Designing a nanobody against a Halobacteriales thioredoxin

The surface this nanobody covers is a patch of helical turns and neighbouring loops on thioredoxin from Halobacteriales. The patch mixes aromatic, charged and small polar side chains with stretches of accessible backbone. Every structure and outcome here reflects how a prediction model sees the interface, and none comes from an experiment.

Target sequence: MTVPELEELVEAEPAVLAEFYSRSCPACDAQEPILGGVAREYEGVVAMVDPGEDFSALSEYGIRSTPSFVRFEEGEPAGTLADGVVGADRLLEFARTGAN

Starting nanobody: EVQLVESGGGLVQAGGSLRLSCAASGFTFEIDRTTWYRQAPGKEREWVAAIDSDGSTNYADSVKGRFTISRDNSKNTVYLQMNSLKPEDTAVYYCNVQWFDDYGALNFYWGQGTQVTVSS

Modelled complex:
Amino acid sequence: MTVPELEELVEAEPAVLAEFYSRSCPACDAQEPILGGVAREYEGVVAMVDPGEDFSALSEYGIRSTPSFVRFEEGEPAGTLADGVVGADRLLEFARTGAN
Amino acid sequence: EVQLVESGGGLVQAGGSLRLSCAASGFTFEIDRTTWYRQAPGKEREWVAAIDSDGSTNYADSVKGRFTISRDNSKNTVYLQMNSLKPEDTAVYYCNVQWFDDYGALNFYWGQGTQVTVSS
Repeated sequence: MTVPELEELVEAEPAVLAEFYSRSCPACDAQEPILGGVAREYEGVVAMVDPGEDFSALSEYGIRSTPSFVRFEEGEPAGTLADGVVGADRLLEFARTGAN
Repeated sequence: EVQLVESGGGLVQAGGSLRLSCAASGFTFEIDRTTWYRQAPGKEREWVAAIDSDGSTNYADSVKGRFTISRDNSKNTVYLQMNSLKPEDTAVYYCNVQWFDDYGALNFYWGQGTQVTVSS
């Protein structure tokens, strides 16, 4: 989905885990199946967001790499995680608690 | 320490030229792409031009034929030659660099910006 679509989603859903990813990004490719597993277990909504060429929109979240994750609670950003390819247990804990 | 410093901005009359520089230091990986953006007051940041590690270049339609992006690898510096400047080119110009790390993650870093003002 796009950044504007994510903005609509976070207003509609109480809890969202967003992945920001880039095309032609090996770590993003490796992250995808792991995120699929997390999406099956996570209580909130998981979104995959492609910023396209508009990397300036990511500066609002302090994102400086992809893949990166932002958790949203009640429509507000509530934490950021970027550490290359993030394992499923760590990612799920981040989504639920903001621990990283 | 990673640093990215834009310079070369200033005040110039319409039809004039400026050359912006984006000097990179402290990077441990080869830079994959350097991109110039600009932001006029009250407007969103706009993509302008990019140069890839293989030397390929791309330009926004609004600057094509007037701006030229180039790189000096010996100085780890990317340039934006701006010719035939117009008042609508007035903006703060930012460079952005991106690179891939050992895990294949894409990283990027923004400079602080340099002001370009084109008077009519």

Residues are numbered sequentially along each chain, not by an antibody scheme. At the start, the nanobody's third binding loop, CDR3, makes most of the contacts. Its F100 rests against the target's C25 and P26, and its F108 lies among the target's F55, L58, I63, R64 and S65. The backbones of binder residues G104, L106 and F108 hydrogen bond to those of target residues A27, T66 and R64, respectively. From the binder's framework, Y37, R45 and W110 meet the target between E53 and S56.

All substitutions are in the nanobody. Each trial is made from, and compared with, the current lead, and its substitutions are carried forward only if it becomes the new lead.

1. Y to F at position 103 and G to N at position 104, both in CDR3, give what is expected to be a weaker binder. Before, Y103 only brushes the target's A27, while G104 bonds to it backbone to backbone. The variant cannot be placed reliably on the target, so its contacts are unknown. Glycine can adopt backbone angles that strain other residues, and the loop may need that at 104, but the two changes cannot be separated.

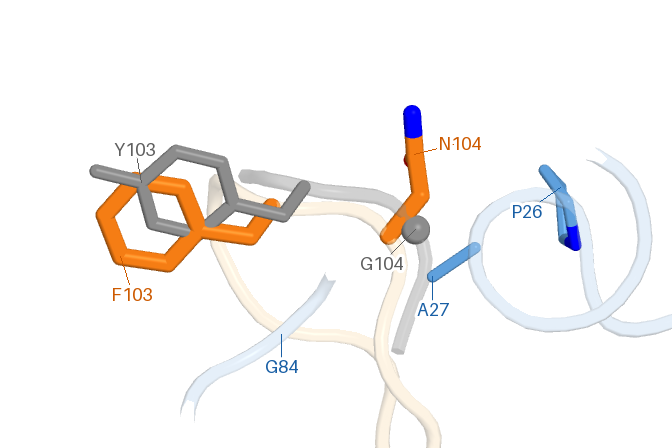
Y to F at position 103 and G to N at position 104 are shown near the target's P26, A27 and G84, with old side chains gray, new ones orange and target residues blue. Dashes in these pictures mark polar contacts in a single prediction; some don't hold up in repeat predictions, and the text doesn't count them.

2. With Y to G at position 103 alone, computed binding goes up. Glycine grazes the target's A27 just as tyrosine does, and the binder's F108 exchanges contact with the target's I63 for T66. The ring evidently adds little to the interface, and removing it may let the loop turn more easily. This variant becomes the current lead.

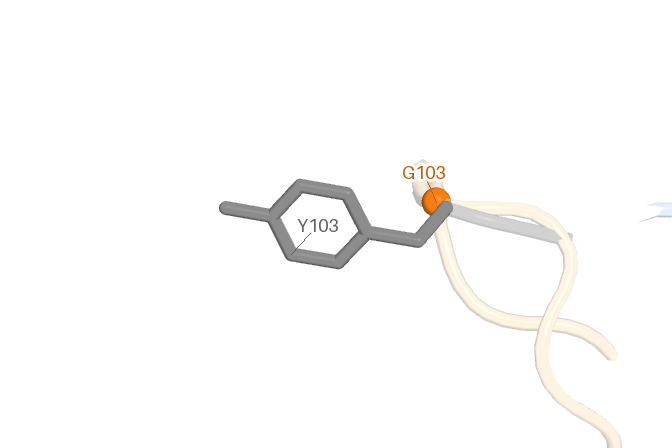
Y to G at position 103 is shown, with no target residue near enough to draw.

3. S to N at position 56, in CDR2, together with G to S at position 103, is expected to hurt. The binder's residue 56 has no lasting contact with the target in either form. S103 keeps the faint contact with the target's A27 and adds another with G84. These contacts do not explain the drop, though a preference for glycine's flexibility at 103 would fit.

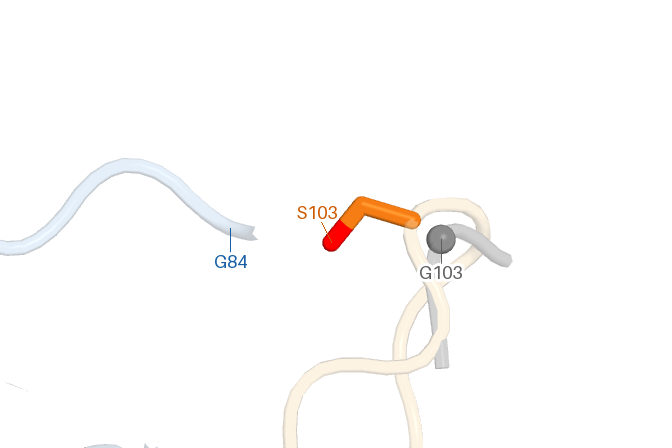
G to S at position 103 is shown beside the target's G84.

4. Next come N to L at position 96 and N to T at position 107, both in CDR3, and the pair is expected to help. N96 makes no consistent contact, whereas L96 lies against the target's F55. Residue 107 skims the target's R64 and S65 before and after. In the framework, Y37 gains contact with the target's S56 and W47 with D54. Covering an aromatic ring with a nonpolar side chain is a plausible source of the gain, although leucine is not tested alone. Both substitutions enter the current lead.

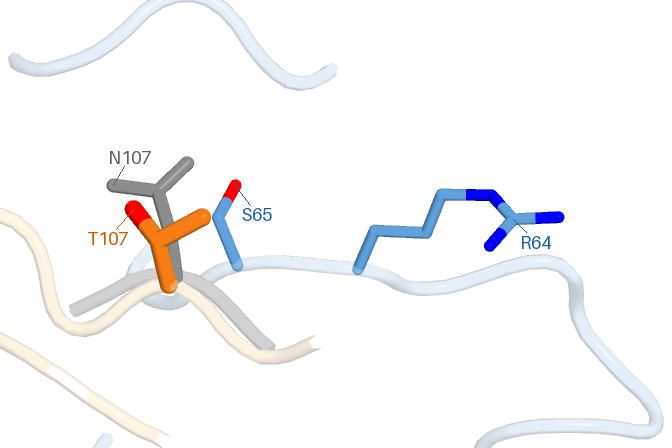
N to T at position 107 is shown with the target's R64 and S65.

5. Computed binding goes down with L to I at position 106 and T to R at position 107. I106 preserves the backbone hydrogen bond to the target's T66, but its side chain meets C25 where leucine meets F55. R107, for all its length, still only skims the target's R64 and S65, and the new framework contacts with S56 and D54 disappear. Isoleucine's branch next to the backbone may fit poorly, or the added positive charge may be unwelcome near R64.

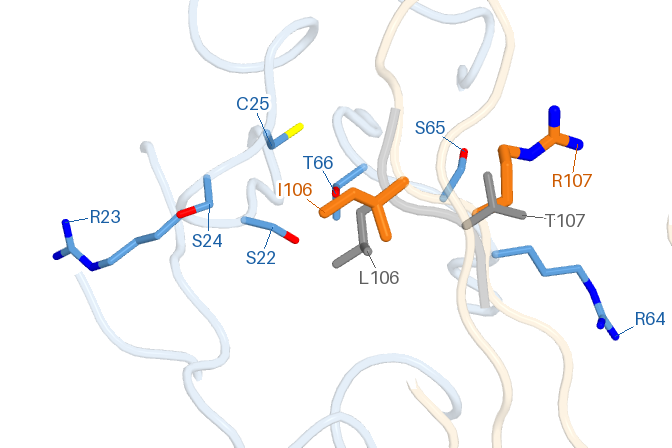
L to I at position 106 and T to R at position 107 are shown with target residues including S22, C25, R64, S65 and T66.

6. The variant with R to Y at position 33, in CDR1, and T to L at position 107 is expected to be a much weaker binder. R33 lightly touches the target's E53, but Y33 has no regular partner. L107 stays at the fringe of R64 and S65. The binder's Y37 loses a hydrogen bond to the target's F55 backbone, and the framework contacts with S56 and D54 go too. Removing a positive charge near the acidic E53 could be costly even when direct contact is slight, though leucine may share the blame.

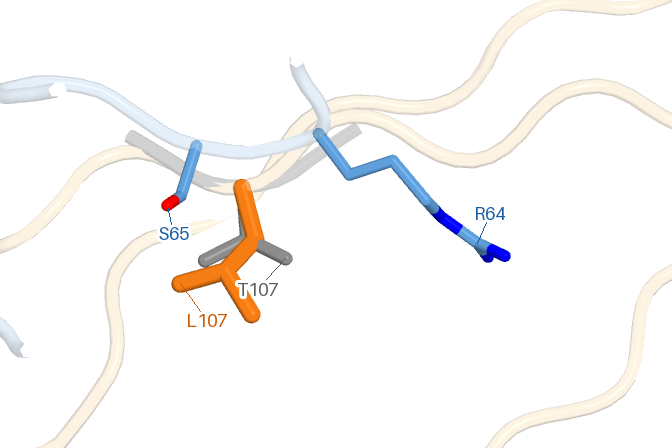
T to L at position 107 is shown next to the target's R64 and S65.

7. G to A at position 103 and G to T at position 104 are together expected to hurt. A103 brushes the target's A27 and G84. T104 retains the backbone bond to A27, adds another hydrogen bond to that backbone and leans against P26. The interface looks richer, so the contacts do not account for the result. Replacing consecutive glycines may strain the turn by more than the new interactions repay.

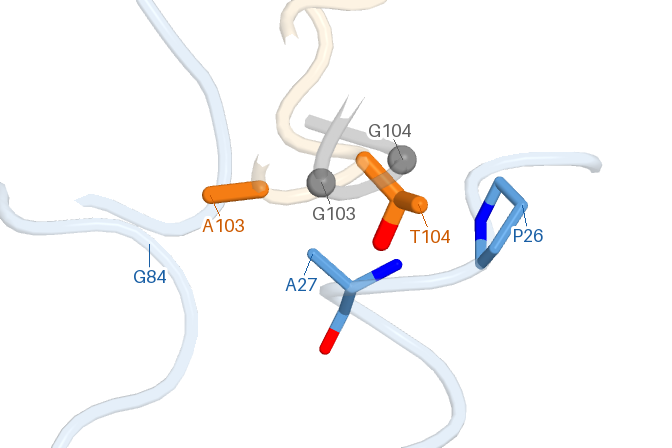
G to A at position 103 and G to T at position 104 are shown near the target's P26, A27 and G84.

8. After L to I at position 96 and A to P at position 105, computed binding goes down sharply. Isoleucine still meets the target's F55. A105 lightly touches the target's A27, T66 and P67, whereas P105 presses on A27 alone. The binder's F100 loses the target's C25, and the framework shifts its contacts from D54 and S56 toward F55 and S59. Proline's rigid ring may distort a loop that bonds through its backbone on either side, but isoleucine's different shape could also matter.

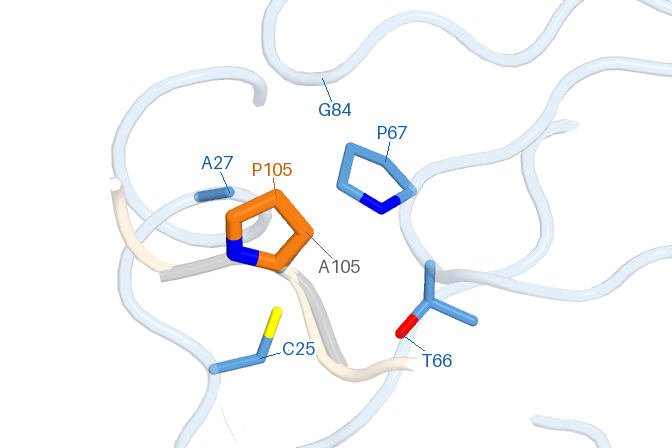
A to P at position 105 is shown among the target's C25, A27, T66, P67 and G84.

9. Combining G to L at position 103 with F to P at position 108 is expected to give a far weaker binder. No dependable bound arrangement emerges. In the current lead, G103 is peripheral, while F108 fills the space between the target's F55, L58 and residues 63 to 65 and bonds to the R64 backbone. Proline has neither the aromatic ring nor a backbone NH to donate, which makes it a likely culprit, although the glycine at 103 is lost as well.

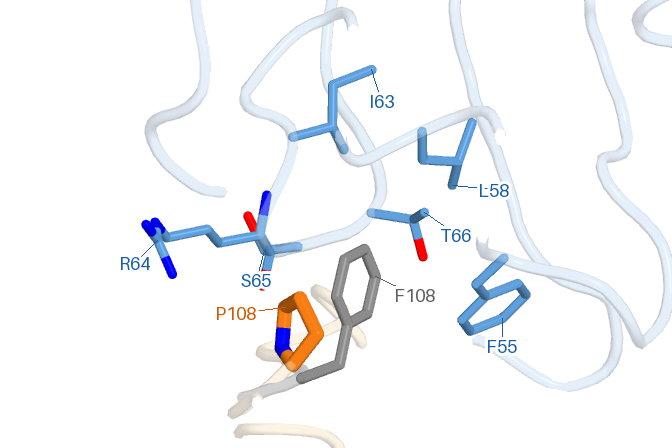
F to P at position 108, overlaid on the earlier design's pose, is shown with the target's F55, L58, I63, R64, S65 and T66.

10. N to D at position 58, in CDR2, and T to N at position 107 make computed binding go up markedly. Neither residue gains a contact: D58 loses asparagine's faint touch on the target's E53, and the restored N107 still skims R64 and S65. The changes appear elsewhere. The binder's R33 forms a salt bridge with E53, Y37 hydrogen bonds to E53, and Q98 settles against the target's F55, while the framework contacts with D54, S56 and the F55 backbone are given up. The pair seems to act indirectly, perhaps by shifting how the nanobody sits around E53. This variant is now the current lead.

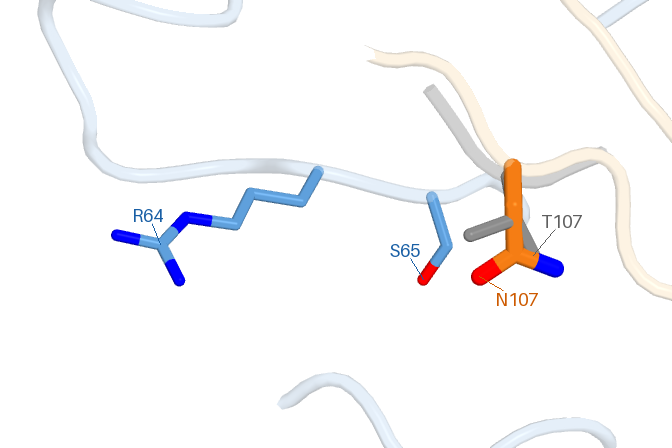
T to N at position 107 is shown alongside the target's R64 and S65.

11. T to N at position 35, in CDR1, with G to I at position 104, is expected to hurt badly. Beforehand, T35 grazes the target's E53 and G104 bonds to the A27 backbone. Afterwards, the nanobody's placement is too uncertain to read contacts from. A bulky, branched residue may not suit the turn at 104, in keeping with trials 1 and 7, although each of these trials includes a second change.

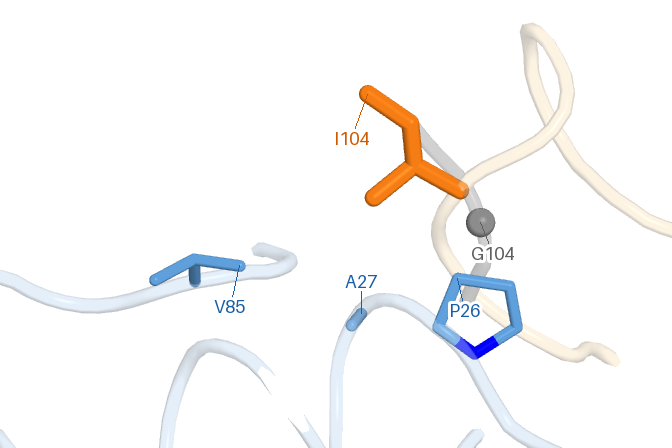
G to I at position 104 is shown near the target's P26, A27 and V85.

12. On its own, L to E at position 96 is expected to produce a much weaker binder. Leucine's contact with the target's F55 vanishes, and glutamate finds no stable replacement. The binder's Q98 also leaves F55, and Y37 loses its bond to the E53 backbone. A carboxylate is costly to bury against an aromatic ring and may be repelled by the target's nearby acidic residues, so this position appears to favor a nonpolar side chain.

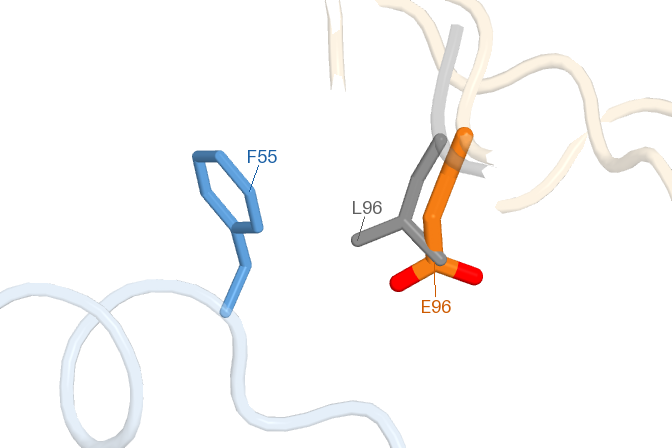
L to E at position 96 is shown with the target's F55.

13. Computed binding goes down steeply with the single substitution L to T at position 106. Threonine keeps the backbone bond to the target's T66 and adds a hydrogen bond to S22. However, the binder's F100 loses the target's C25, and Y37 loses a hydrogen bond to E53, though W47 gains one. Threonine, like isoleucine in trial 5, branches next to the backbone, which suggests that leucine's shape helps seat the loop.

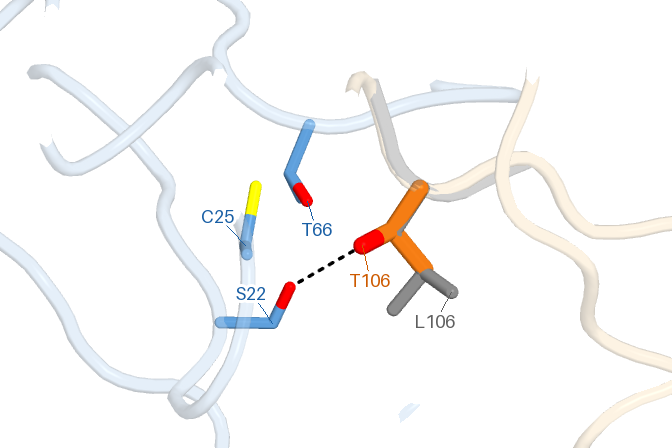
L to T at position 106 is shown with the target's S22, C25 and T66.

14. R to A at position 33 and F to Y at position 100 are jointly expected to hurt a great deal. Alanine cannot maintain the salt bridge to the target's E53. Y100 stays on the target's P26 but trades C25 for S24, hydrogen bonding to its backbone. The binder's Y37, Q98 and W110 also lose interactions with the target's E53, F55 and S59, respectively. The missing charge pair is a reasonable explanation, consistent with trial 6, but the altered ring contacts may contribute.

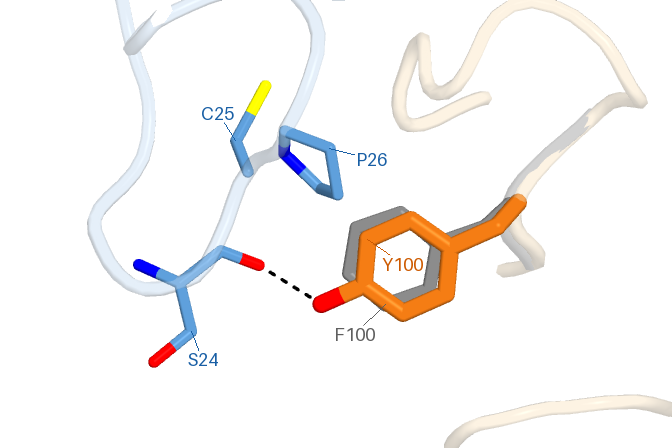
F to Y at position 100 is shown against the target's S24, C25 and P26.

15. With F to T at position 100 and F to Y at position 108, the design is expected to be a far weaker binder. Where F100 covers the target's C25 and P26, the smaller T100 hardly reaches P26. Y108 keeps most of phenylalanine's contacts and the R64 backbone bond, swaps I63 for T66, and hydrogen bonds to the target's S22. Lost nonpolar coverage at 100 may be the cost, or the hydroxyl at 108 may sit poorly despite finding a partner.

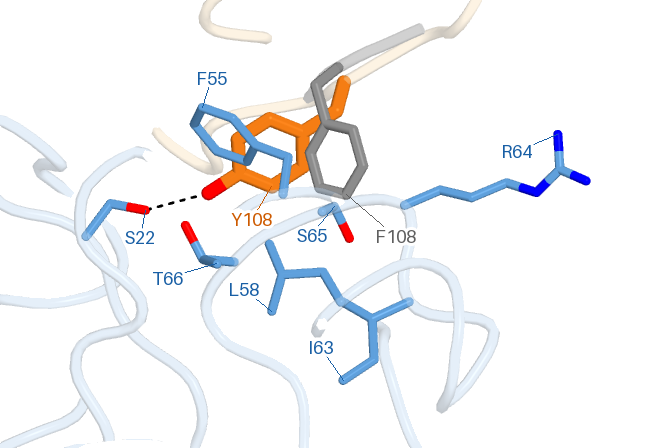
F to Y at position 108 is shown among the target's S22, F55, L58, I63, R64, S65 and T66.

16. Q to R at position 98 and D to L at position 102, both in CDR3, send computed binding down a long way. Q98 lies against the target's F55, but R98 holds no consistent contact, and residue 102 has none in either form. The binder's Y37 loses a bond to the target's E53, F100 loses C25 and F108 loses I63. A long, charged arginine may be hard to accommodate beside F55, though the loss of aspartate could also unsettle the loop.

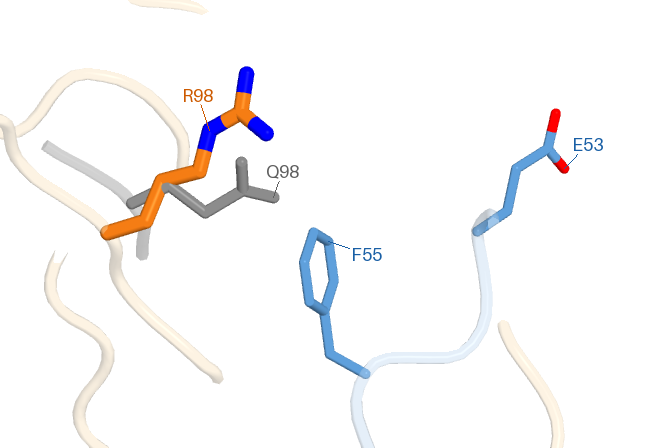
Q to R at position 98 is shown with the target's E53 and F55.

The best design overall comes from trial 10 and is expected to be a much stronger binder than the start, with a confidently predicted interface. It carries N to D at position 58, N to L at position 96 and Y to G at position 103.

Final nanobody: EVQLVESGGGLVQAGGSLRLSCAASGFTFEIDRTTWYRQAPGKEREWVAAIDSDGSTDYADSVKGRFTISRDNSKNTVYLQMNSLKPEDTAVYYCLVQWFDDGGALNFYWGQGTQVTVSS

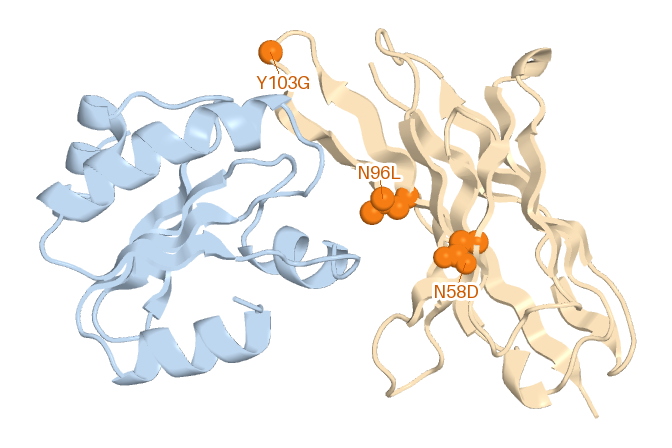
The whole final complex is shown with the target in pale blue, the binder in pale orange and the side chains that differ from the start as orange spheres.

For this target, the predictions favor a binder that surrounds F55 with uncharged, largely nonpolar side chains, here L96, Q98, F108 and W110. Beside that patch, they favor giving the target's E53 a positive partner and a hydrogen bond donor, here R33 and Y37, with W47 lying against it. Phenylalanine at binder position 100 covers the target's C25 and P26, while positions 104, 106 and 108 pair with the target's backbone at A27, T66 and R64. That loop fares best with glycine at 103 and 104 and leucine at 106. D58 and N107 are favored as a pair, despite making little direct contact.

The clearest things to avoid, according to the predictions, are a negative charge at 96 and threonine at 106. Paired substitutions also argue, less directly, against removing R33, placing arginine at 98, replacing either phenylalanine at 100 or 108, adding side chains at 103 or 104, and putting proline at 105 or 108. An extra hydrogen bond is not enough to improve computed binding here, and the favored designs keep both the loop's fit and the contacts around E53 and F55.